A valine on one of the target's helices sits among the contacts of the starting nanobody, touched by an asparagine from CDR1 and by a tyrosine, an alanine and a valine from CDR2. The target is a response regulator transcription factor from Pseudomonadota, or possibly one domain of it. All structures and changes in binding described here are computational predictions, and none has been confirmed by measurement.

Target sequence: MTCLICVVDDDASFRSAITSLLHSIGYTVAAFGSAEEFLDSGRVADTACLISDVQMSGMNGFELQTRLRENGQQLPIIFVAASPGEKAREQAVRSGALAFLGKPFSEDKLMSLLDQVDRDLRSG

Starting nanobody: QVQLQESGGGLVQAGGSLRLSCAASGYTFRIYNMGWYRQAPGKEREFVAAIYIFGEKVYADSVKGRFTISRDNAKNTVYLQMNSLKPEDTAVYYCAALGANGTVYDYWGQGTQVTVSS

The two are predicted to dock like this:
């Protein structure tokens, strides 16, 4: 059984690149262009980890996390952002995110984080 | 219930160093992101540094290169090594256990005073 990783980012090139990377190392991936599309997808309950851009039009990544919490969906989240400021970094760690990665980020770093999530899910 | 106890504060000359410790008890330490915050008189509490459950670290711009956060899950303790201290670092320093995956609860210590004289 493979873990489902969901990606939310309004940058189509980023979605394509990360989908290809995650597929190549054995994850099932579903990618969405907006937080709203993810929430309406029917995939939320099956998501093992969410990779979400913070800065998106409409619902941003932190608002998405809040919406998930309000709906009783507490899933592991890795936030990503271009040129993140101090406040965004603090907000991510305070919200209980697994990580906050500045774009561009190391593929090895992302793979290491996801491997840790996969291990924790399998142990539970 | 998480309980947090800071120690290691004190008076130090500018340019000096201190190491703060925060001992956690009450349940599993390793499932929390841990942070240090500080509050100087007349100012709002501000972020200093944090360390994620998997060990990634984040720092306020004002302390980058001078402060190092670390955690020891075996001892349920988080540390803040503070080097090249400046009078502007004078504050009460608070340890925090920050909710993982969006829990609504943060837990805070009582604080430890750091005073940097010129």
């Amino acid at each position: 059984m493979t873990c489902l990783i969901c990606v939310v980012d309004d940058d189509a090139s980023f979605r394509s690149a990360i989908t290809s990377l995650l597929h190549s190392i054995g994850y099932t991936v579903a990618a969405f262009g907006s937080a709203e599309e993810f929430l309406d997808s029917g995939r939320v309950a099956d998501t093992a980890c969410l990779i979400s851009d913070v800065q998106m039009s409409g619902m941003n990544g932190f608002e998405l996390q809040t919406r998930l919490r309000e709906n009783g969906q507490q899933l592991p989240i890795i936030f990503v952002a271009a040129s993140p400021g101090e406040k965004a970094r603090e907000q991510a760690v305070r919200s209980g995110a697994l990580a906050f990665l500045g774009k561009p980020f190391s593929e090895d770093k992302l793979m290491s984080l996801l491997d840790q999530v996969d291990r924790d899910l399998r142990s539970g | 219930q998480v309980q947090l106890q800071e120690s290691g504060g004190g008076l130090v000359q500018a340019g000096g160093s201190l190491r703060l410790s925060c001992a956690a008890s009450g349940y599993t330490f390793r499932i929390y992101n841990m942070g240090w915050y500080r509050q100087a008189p007349g100012k709002e509490r501000e972020f200093v540094a944090a360390i994620y459950i998997f060990g990634e670290k984040v720092y306020a711009d004002s302390v980058k290169g001078r402060f190092t956060i670390s955690r020891d899950n075996a001892k349920n303790t988080v540390y803040l090594q503070m080097n090249s201290l400046k009078p502007e670092d004078t504050a009460v320093y608070y340890c925090a256990a920050l909710g993982a995956n969006g829990t609504v609860y943060d837990y805070w210590g009582q604080g430890t005073q750091v005073t940097v004289s010129s």

Residues are numbered sequentially along each chain, not by an antibody scheme. Each round alters the nanobody and is compared with the working design, the best one so far.

The first round makes the change p.Phe54Gly in CDR2, where the phenylalanine rests against the target's Leu98 and Gln116. Predicted affinity decreases sharply, and the change is discarded. The variant cannot be placed reliably on the target, probably because glycine leaves nothing to cover that partly hydrophobic patch.

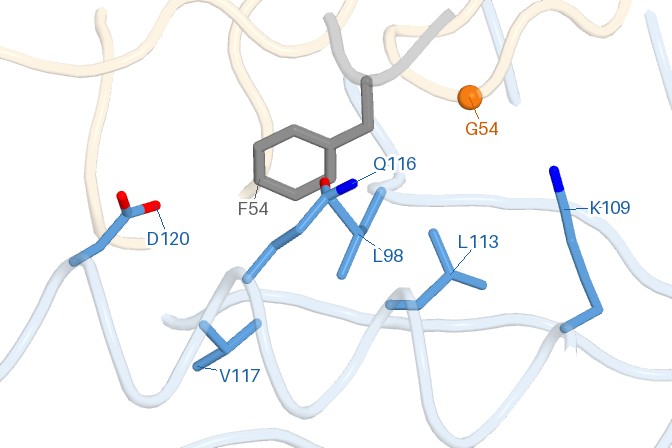
The change p.Phe54Gly near target Leu98, Leu113 and Gln116, with the old side chain in gray, the new one in orange and target residues in blue. Each close-up shows one of several predicted models, with close polar atoms joined by dashes; some don't hold up in repeat predictions, and the text doesn't count them.

Next comes p.Ile31Ser, at a CDR1 position with no stable contact to the target. Predicted affinity increases, and Ser31 enters the working design. The serine makes no steady contact either, and binder Val58 loses touch with target Val93, so the contacts do not explain the gain.

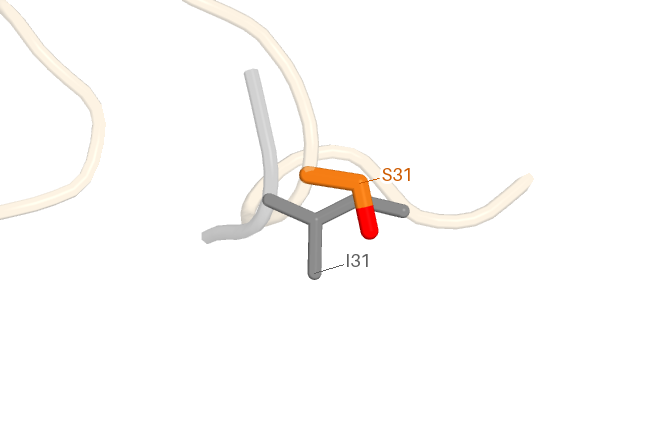
The change p.Ile31Ser, with no target residue close enough to be drawn.

In CDR3, p.Gly99Ser replaces a glycine whose backbone hydrogen-bonds to that of target Arg94. The result is a large decrease in predicted affinity, so glycine stays. Ser99 bonds to the backbone of target Gly96 instead. That exchange hardly accounts for the loss; the loop may need glycine's small size or backbone freedom.

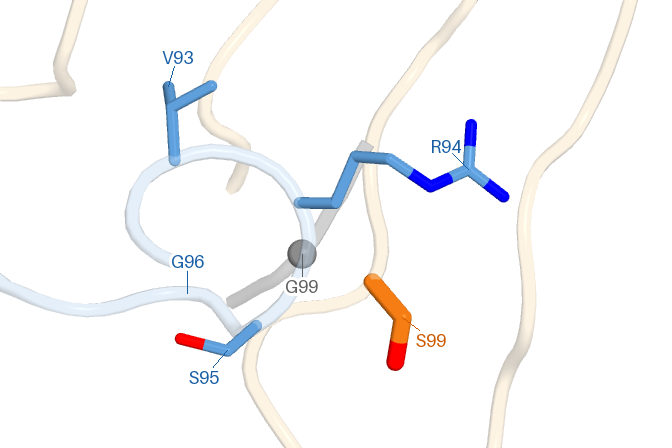
The change p.Gly99Ser beside target Val93, Arg94, Ser95 and Gly96.

Further along CDR3, p.Val104Pro alters a residue that only grazes target Arg69. Predicted affinity increases, and the change is kept. Pro104 lies against target Arg69 and Ser95, while binder Gly102 gains a backbone hydrogen bond with target Gly96. Proline restricts the backbone and may hold the loop in a shape that fits this surface.

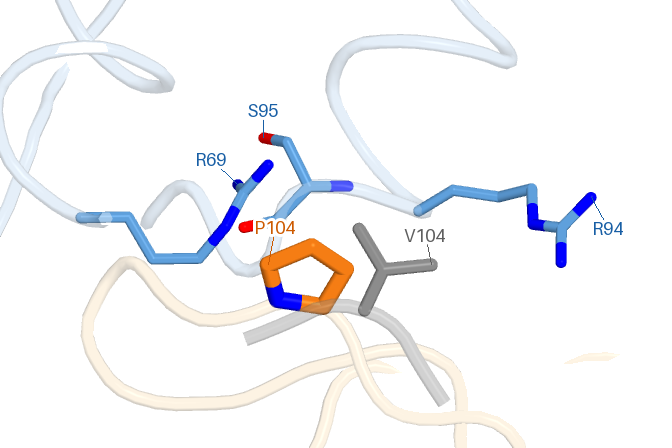
The change p.Val104Pro with target Arg69, Arg94 and Ser95.

The change p.Leu98Ala shortens the binder's own Leu98, a CDR3 residue that leans on target Arg94. Predicted affinity decreases steeply, and leucine is retained. Alanine still reaches the arginine, but binder Asp106 loses its salt bridge to it, while binder Glu56 gains one with target Arg89. The longer leucine probably covers the arginine's hydrocarbon stem better.

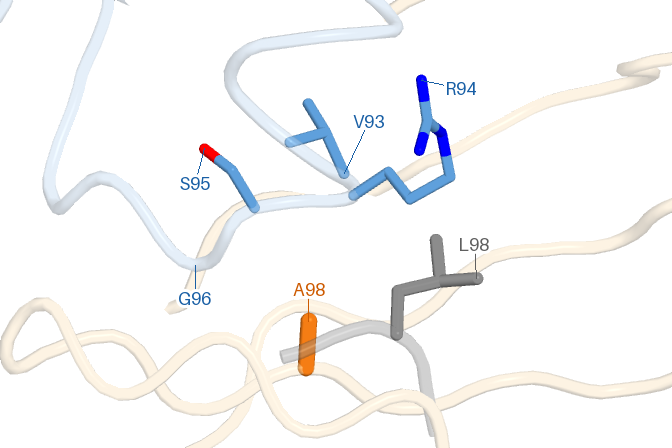
The change p.Leu98Ala near target Val93, Arg94, Ser95 and Gly96.

With p.Pro104Leu, the proline touching target Arg69 and Ser95 becomes a larger, more flexible residue. Predicted affinity decreases, so the working design keeps Pro104. Leucine finds no lasting contact, the bond from binder Gly102 to target Gly96 disappears, and binder Ile53 leaves target Leu98. Taken with valine, this suggests that loop shape matters more here than hydrophobic bulk.

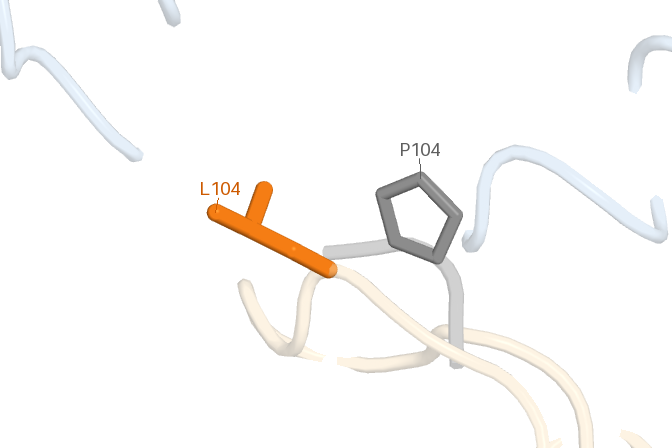
The change p.Pro104Leu, with the old binder laid onto the new pose and no target residue close enough to be drawn.

The following round makes p.Asn33Asp in CDR1. The asparagine touches target Val93 and hydrogen-bonds to the backbone of both Val93 and Ala97. A large decrease in predicted affinity follows, and the change is dropped. No dependable pose emerges. Aspartate has nearly the same shape but lacks the amide's hydrogen-bond donor, and it would likely press a negative charge against backbone carbonyls.

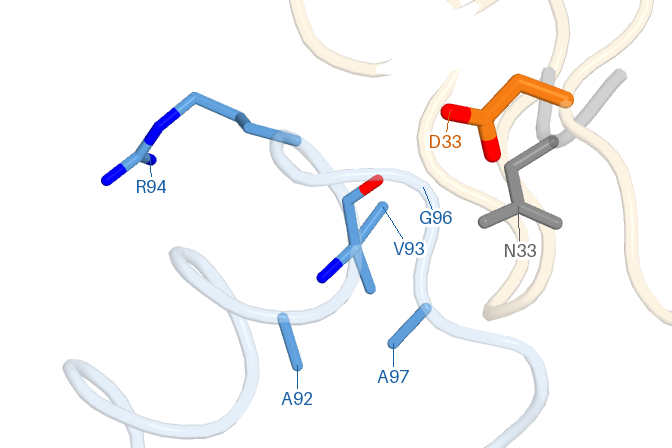
The change p.Asn33Asp among target Val93, Arg94, Gly96 and Ala97.

One round combines p.Phe54Tyr and p.Asp106Ser. In the working design, the phenylalanine touches target Gln116, and the CDR3 aspartate forms a salt bridge with target Arg94. Predicted affinity increases, and both changes are carried forward.

Tyr54 spreads over target Leu98, Leu113, Gln116, Val117 and Asp120 and hydrogen-bonds to the aspartate, while Ser106 holds target Arg94 through a hydrogen bond. Binder Val58 and Leu98 gain contact with target Val93, and the backbone of binder Tyr59 bonds to target Arg89. A ring tipped with a hydroxyl plausibly suits a hydrophobic patch with an acidic rim, but the gain cannot be assigned to either change alone.

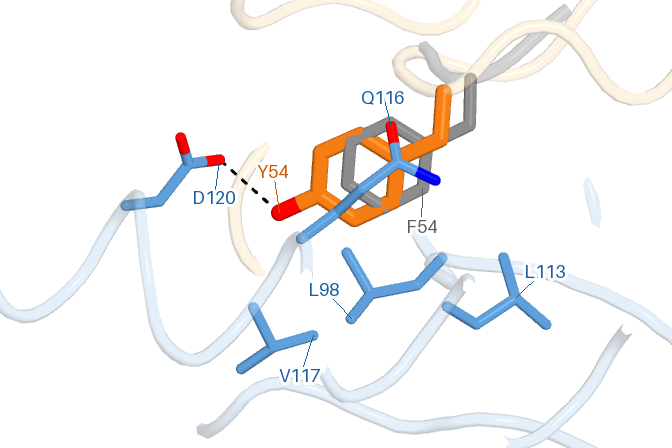
The change p.Phe54Tyr with target Leu98, Leu113, Gln116, Val117 and Asp120.

The change p.Asn33Ser returns to the asparagine that bonds to the backbone of target Val93 and Ala97. Predicted affinity decreases, and Asn33 remains. Serine only brushes those two residues, and binder Val58 slips off target Val93. Serine is probably too short to make the bonds, whereas aspartate has the length but not the donor.

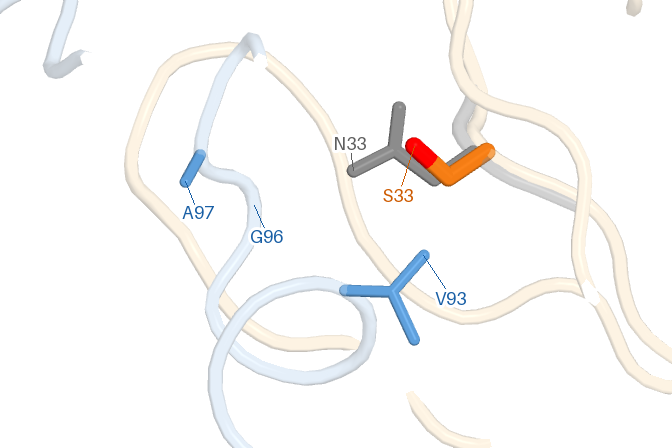
The change p.Asn33Ser near target Val93, Gly96 and Ala97.

In p.Tyr54Gly, the ring spanning the target's patch from Leu98 to Asp120 is removed. Predicted affinity decreases greatly, leaving the working design as it is. Gly54 makes backbone hydrogen bonds with target Leu98 and Lys109, binder Tyr52 shifts toward target Arg89, Ala92 and Phe100, and framework Tyr37 loses target Glu90. The rearranged contacts apparently cannot replace the ring.

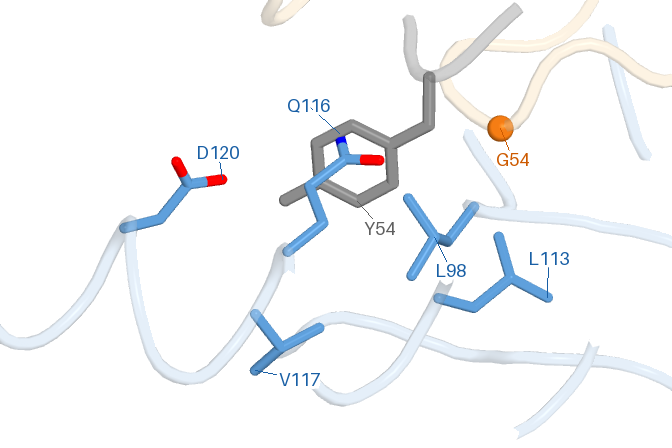
The change p.Tyr54Gly with target Leu98, Leu113, Gln116, Val117 and Asp120.

Back in CDR3, p.Gly99Asp replaces a glycine that now only skims target Val93, Arg94 and Gly96. Predicted affinity decreases sharply, and the variant is set aside. It has no reliable pose, despite the potential salt-bridge partner nearby. As with serine, the likely difficulty is a lack of room or backbone freedom.

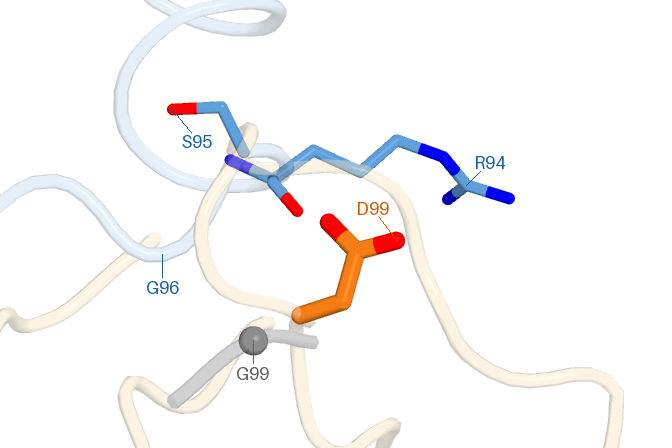
The change p.Gly99Asp near target Arg94, Ser95 and Gly96, with the variant laid onto the earlier design's pose.

Two CDR2 changes, p.Tyr52Phe and p.Tyr54Leu, are then made together. Tyr52 hydrogen-bonds to the backbone of target Val93 and touches Val93, Ala97, Leu98 and Ala99, while Tyr54 covers its patch and bonds to target Asp120. Predicted affinity decreases, and neither change is kept.

Phe52 adds contacts with target Ala92 and Phe100 but cannot make the hydrogen bond. Leu54 retains target Leu98, Leu113 and Gln116 but loses Val117 and Asp120. Binder Tyr59 and Asp61 also release target Arg89. Losing the two hydroxyls may matter, though their effects are not separated.

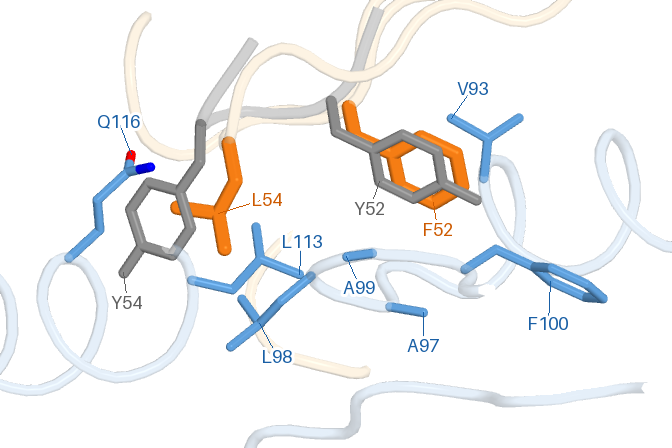
The changes p.Tyr52Phe and p.Tyr54Leu with target Val93, Leu98, Phe100, Leu113 and Gln116.

Another round pairs p.Tyr54Pro, at the ring bonded to target Asp120, with p.Asn101Gly, at a CDR3 residue in faint contact with target Gln74 and Gly96. The decrease in predicted affinity is large, and both are discarded. No trustworthy pose is found. Loss of the ring would fit the glycine results at position 54, but the CDR3 change may contribute.

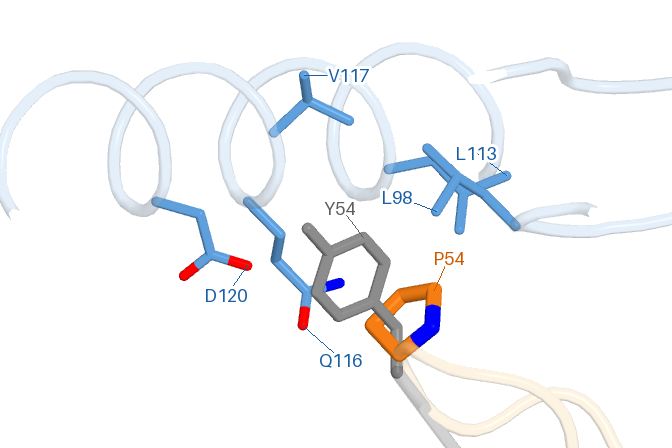
The change p.Tyr54Pro near target Leu98, Leu113, Gln116 and Asp120, with the variant laid onto the earlier design's pose.

The pair p.Tyr52Phe and p.Ile53Gly alters the tyrosine bonded to target Val93 and the isoleucine resting on target Leu98. Predicted affinity decreases, so both original residues stay. Phe52 again touches more residues but lacks the hydrogen bond, and Gly53 has no steady contact. Binder Asn101 gains a backbone bond with target Gly96, while binder Tyr59 and Asp61 again lose target Arg89. Either change could be responsible.

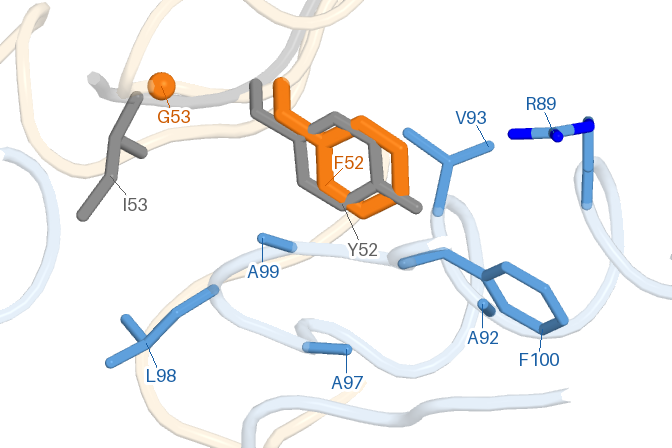
The changes p.Tyr52Phe and p.Ile53Gly with target Arg89, Val93, Leu98 and Phe100.

In CDR3, p.Thr103Arg replaces a threonine that touches target Arg69 and shares a backbone hydrogen bond with target Ser95. Predicted affinity is essentially unchanged, and the working design keeps threonine. Arginine loses the Arg69 contact but preserves the bond, suggesting that the backbone matters more than the side chain here.

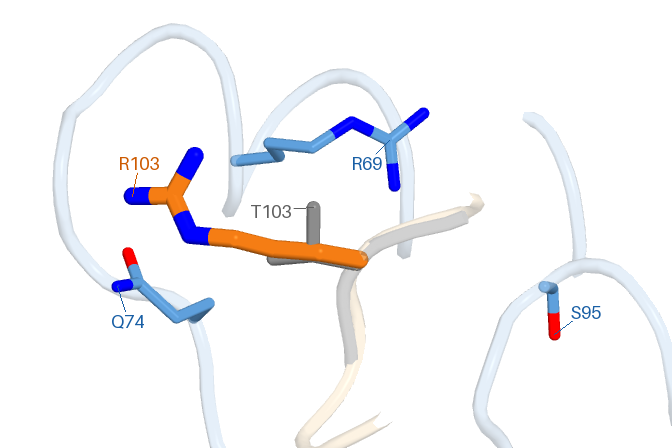
The change p.Thr103Arg beside target Arg69, Gln74 and Ser95.

The changes p.Tyr54Leu and p.Thr103Gln together replace the ring reaching target Asp120 and the threonine that meets target Arg69 and Ser95. Predicted affinity decreases greatly, and neither is adopted. Leu54 again falls short of target Val117 and Asp120, and Gln103 touches Arg69 but lacks the backbone bond to Ser95. Binder Val58 and Tyr59 also lose target Val93 and Arg89, respectively. Weakening two separate anchors may explain the size of the loss.

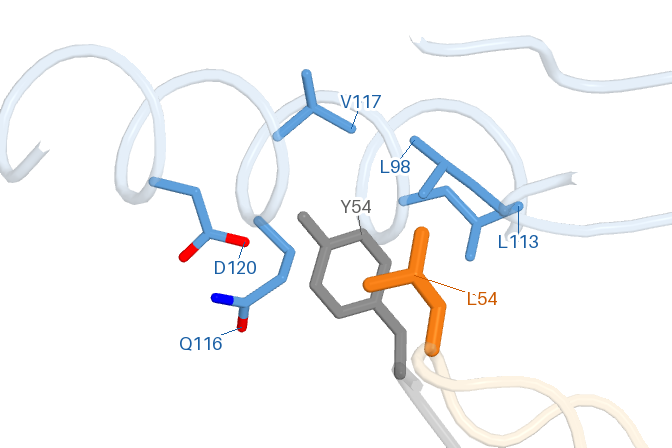
The change p.Tyr54Leu with target Leu98, Leu113, Gln116, Val117 and Asp120.

The best design overall carries p.Ile31Ser, p.Phe54Tyr, p.Val104Pro and p.Asp106Ser. Its predicted affinity is far higher than that of the starting nanobody, and its interface is modelled with confidence.

Final nanobody: QVQLQESGGGLVQAGGSLRLSCAASGYTFRSYNMGWYRQAPGKEREFVAAIYIYGEKVYADSVKGRFTISRDNAKNTVYLQMNSLKPEDTAVYYCAALGANGTPYSYWGQGTQVTVSS

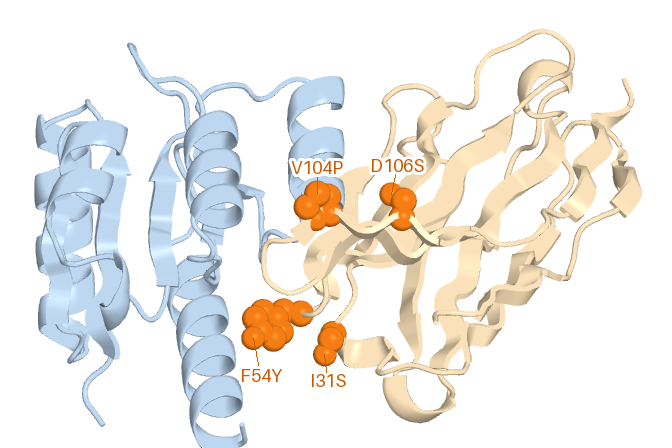
The whole final complex, with the target in pale blue, the binder in pale orange and the side chains that differ from the start as orange spheres.

For this target, the predictions favor a binder that surrounds Val93 and hydrogen-bonds to the backbone there. The asparagine amide at binder position 33 does this, as does the tyrosine at 52, though the latter is never changed alone. Position 54 is best served by a large aromatic residue, with tyrosine covering target Leu98, Leu113 and Val117 and bonding to Asp120. In CDR3, the predictions favor leucine at 98 against target Arg94, glycine at 99, and proline at 104 against target Arg69 and Ser95, supported by backbone bonds to target Ser95 and Gly96. Serine is accommodated at binder positions 31 and 106, and arginine at 103.

The changes the predictions disfavor are removing the ring at 54, shortening or charging the amide at 33, trimming the leucine at 98 to alanine, adding a side chain at 99, and trading the proline at 104 for a more flexible hydrophobic residue.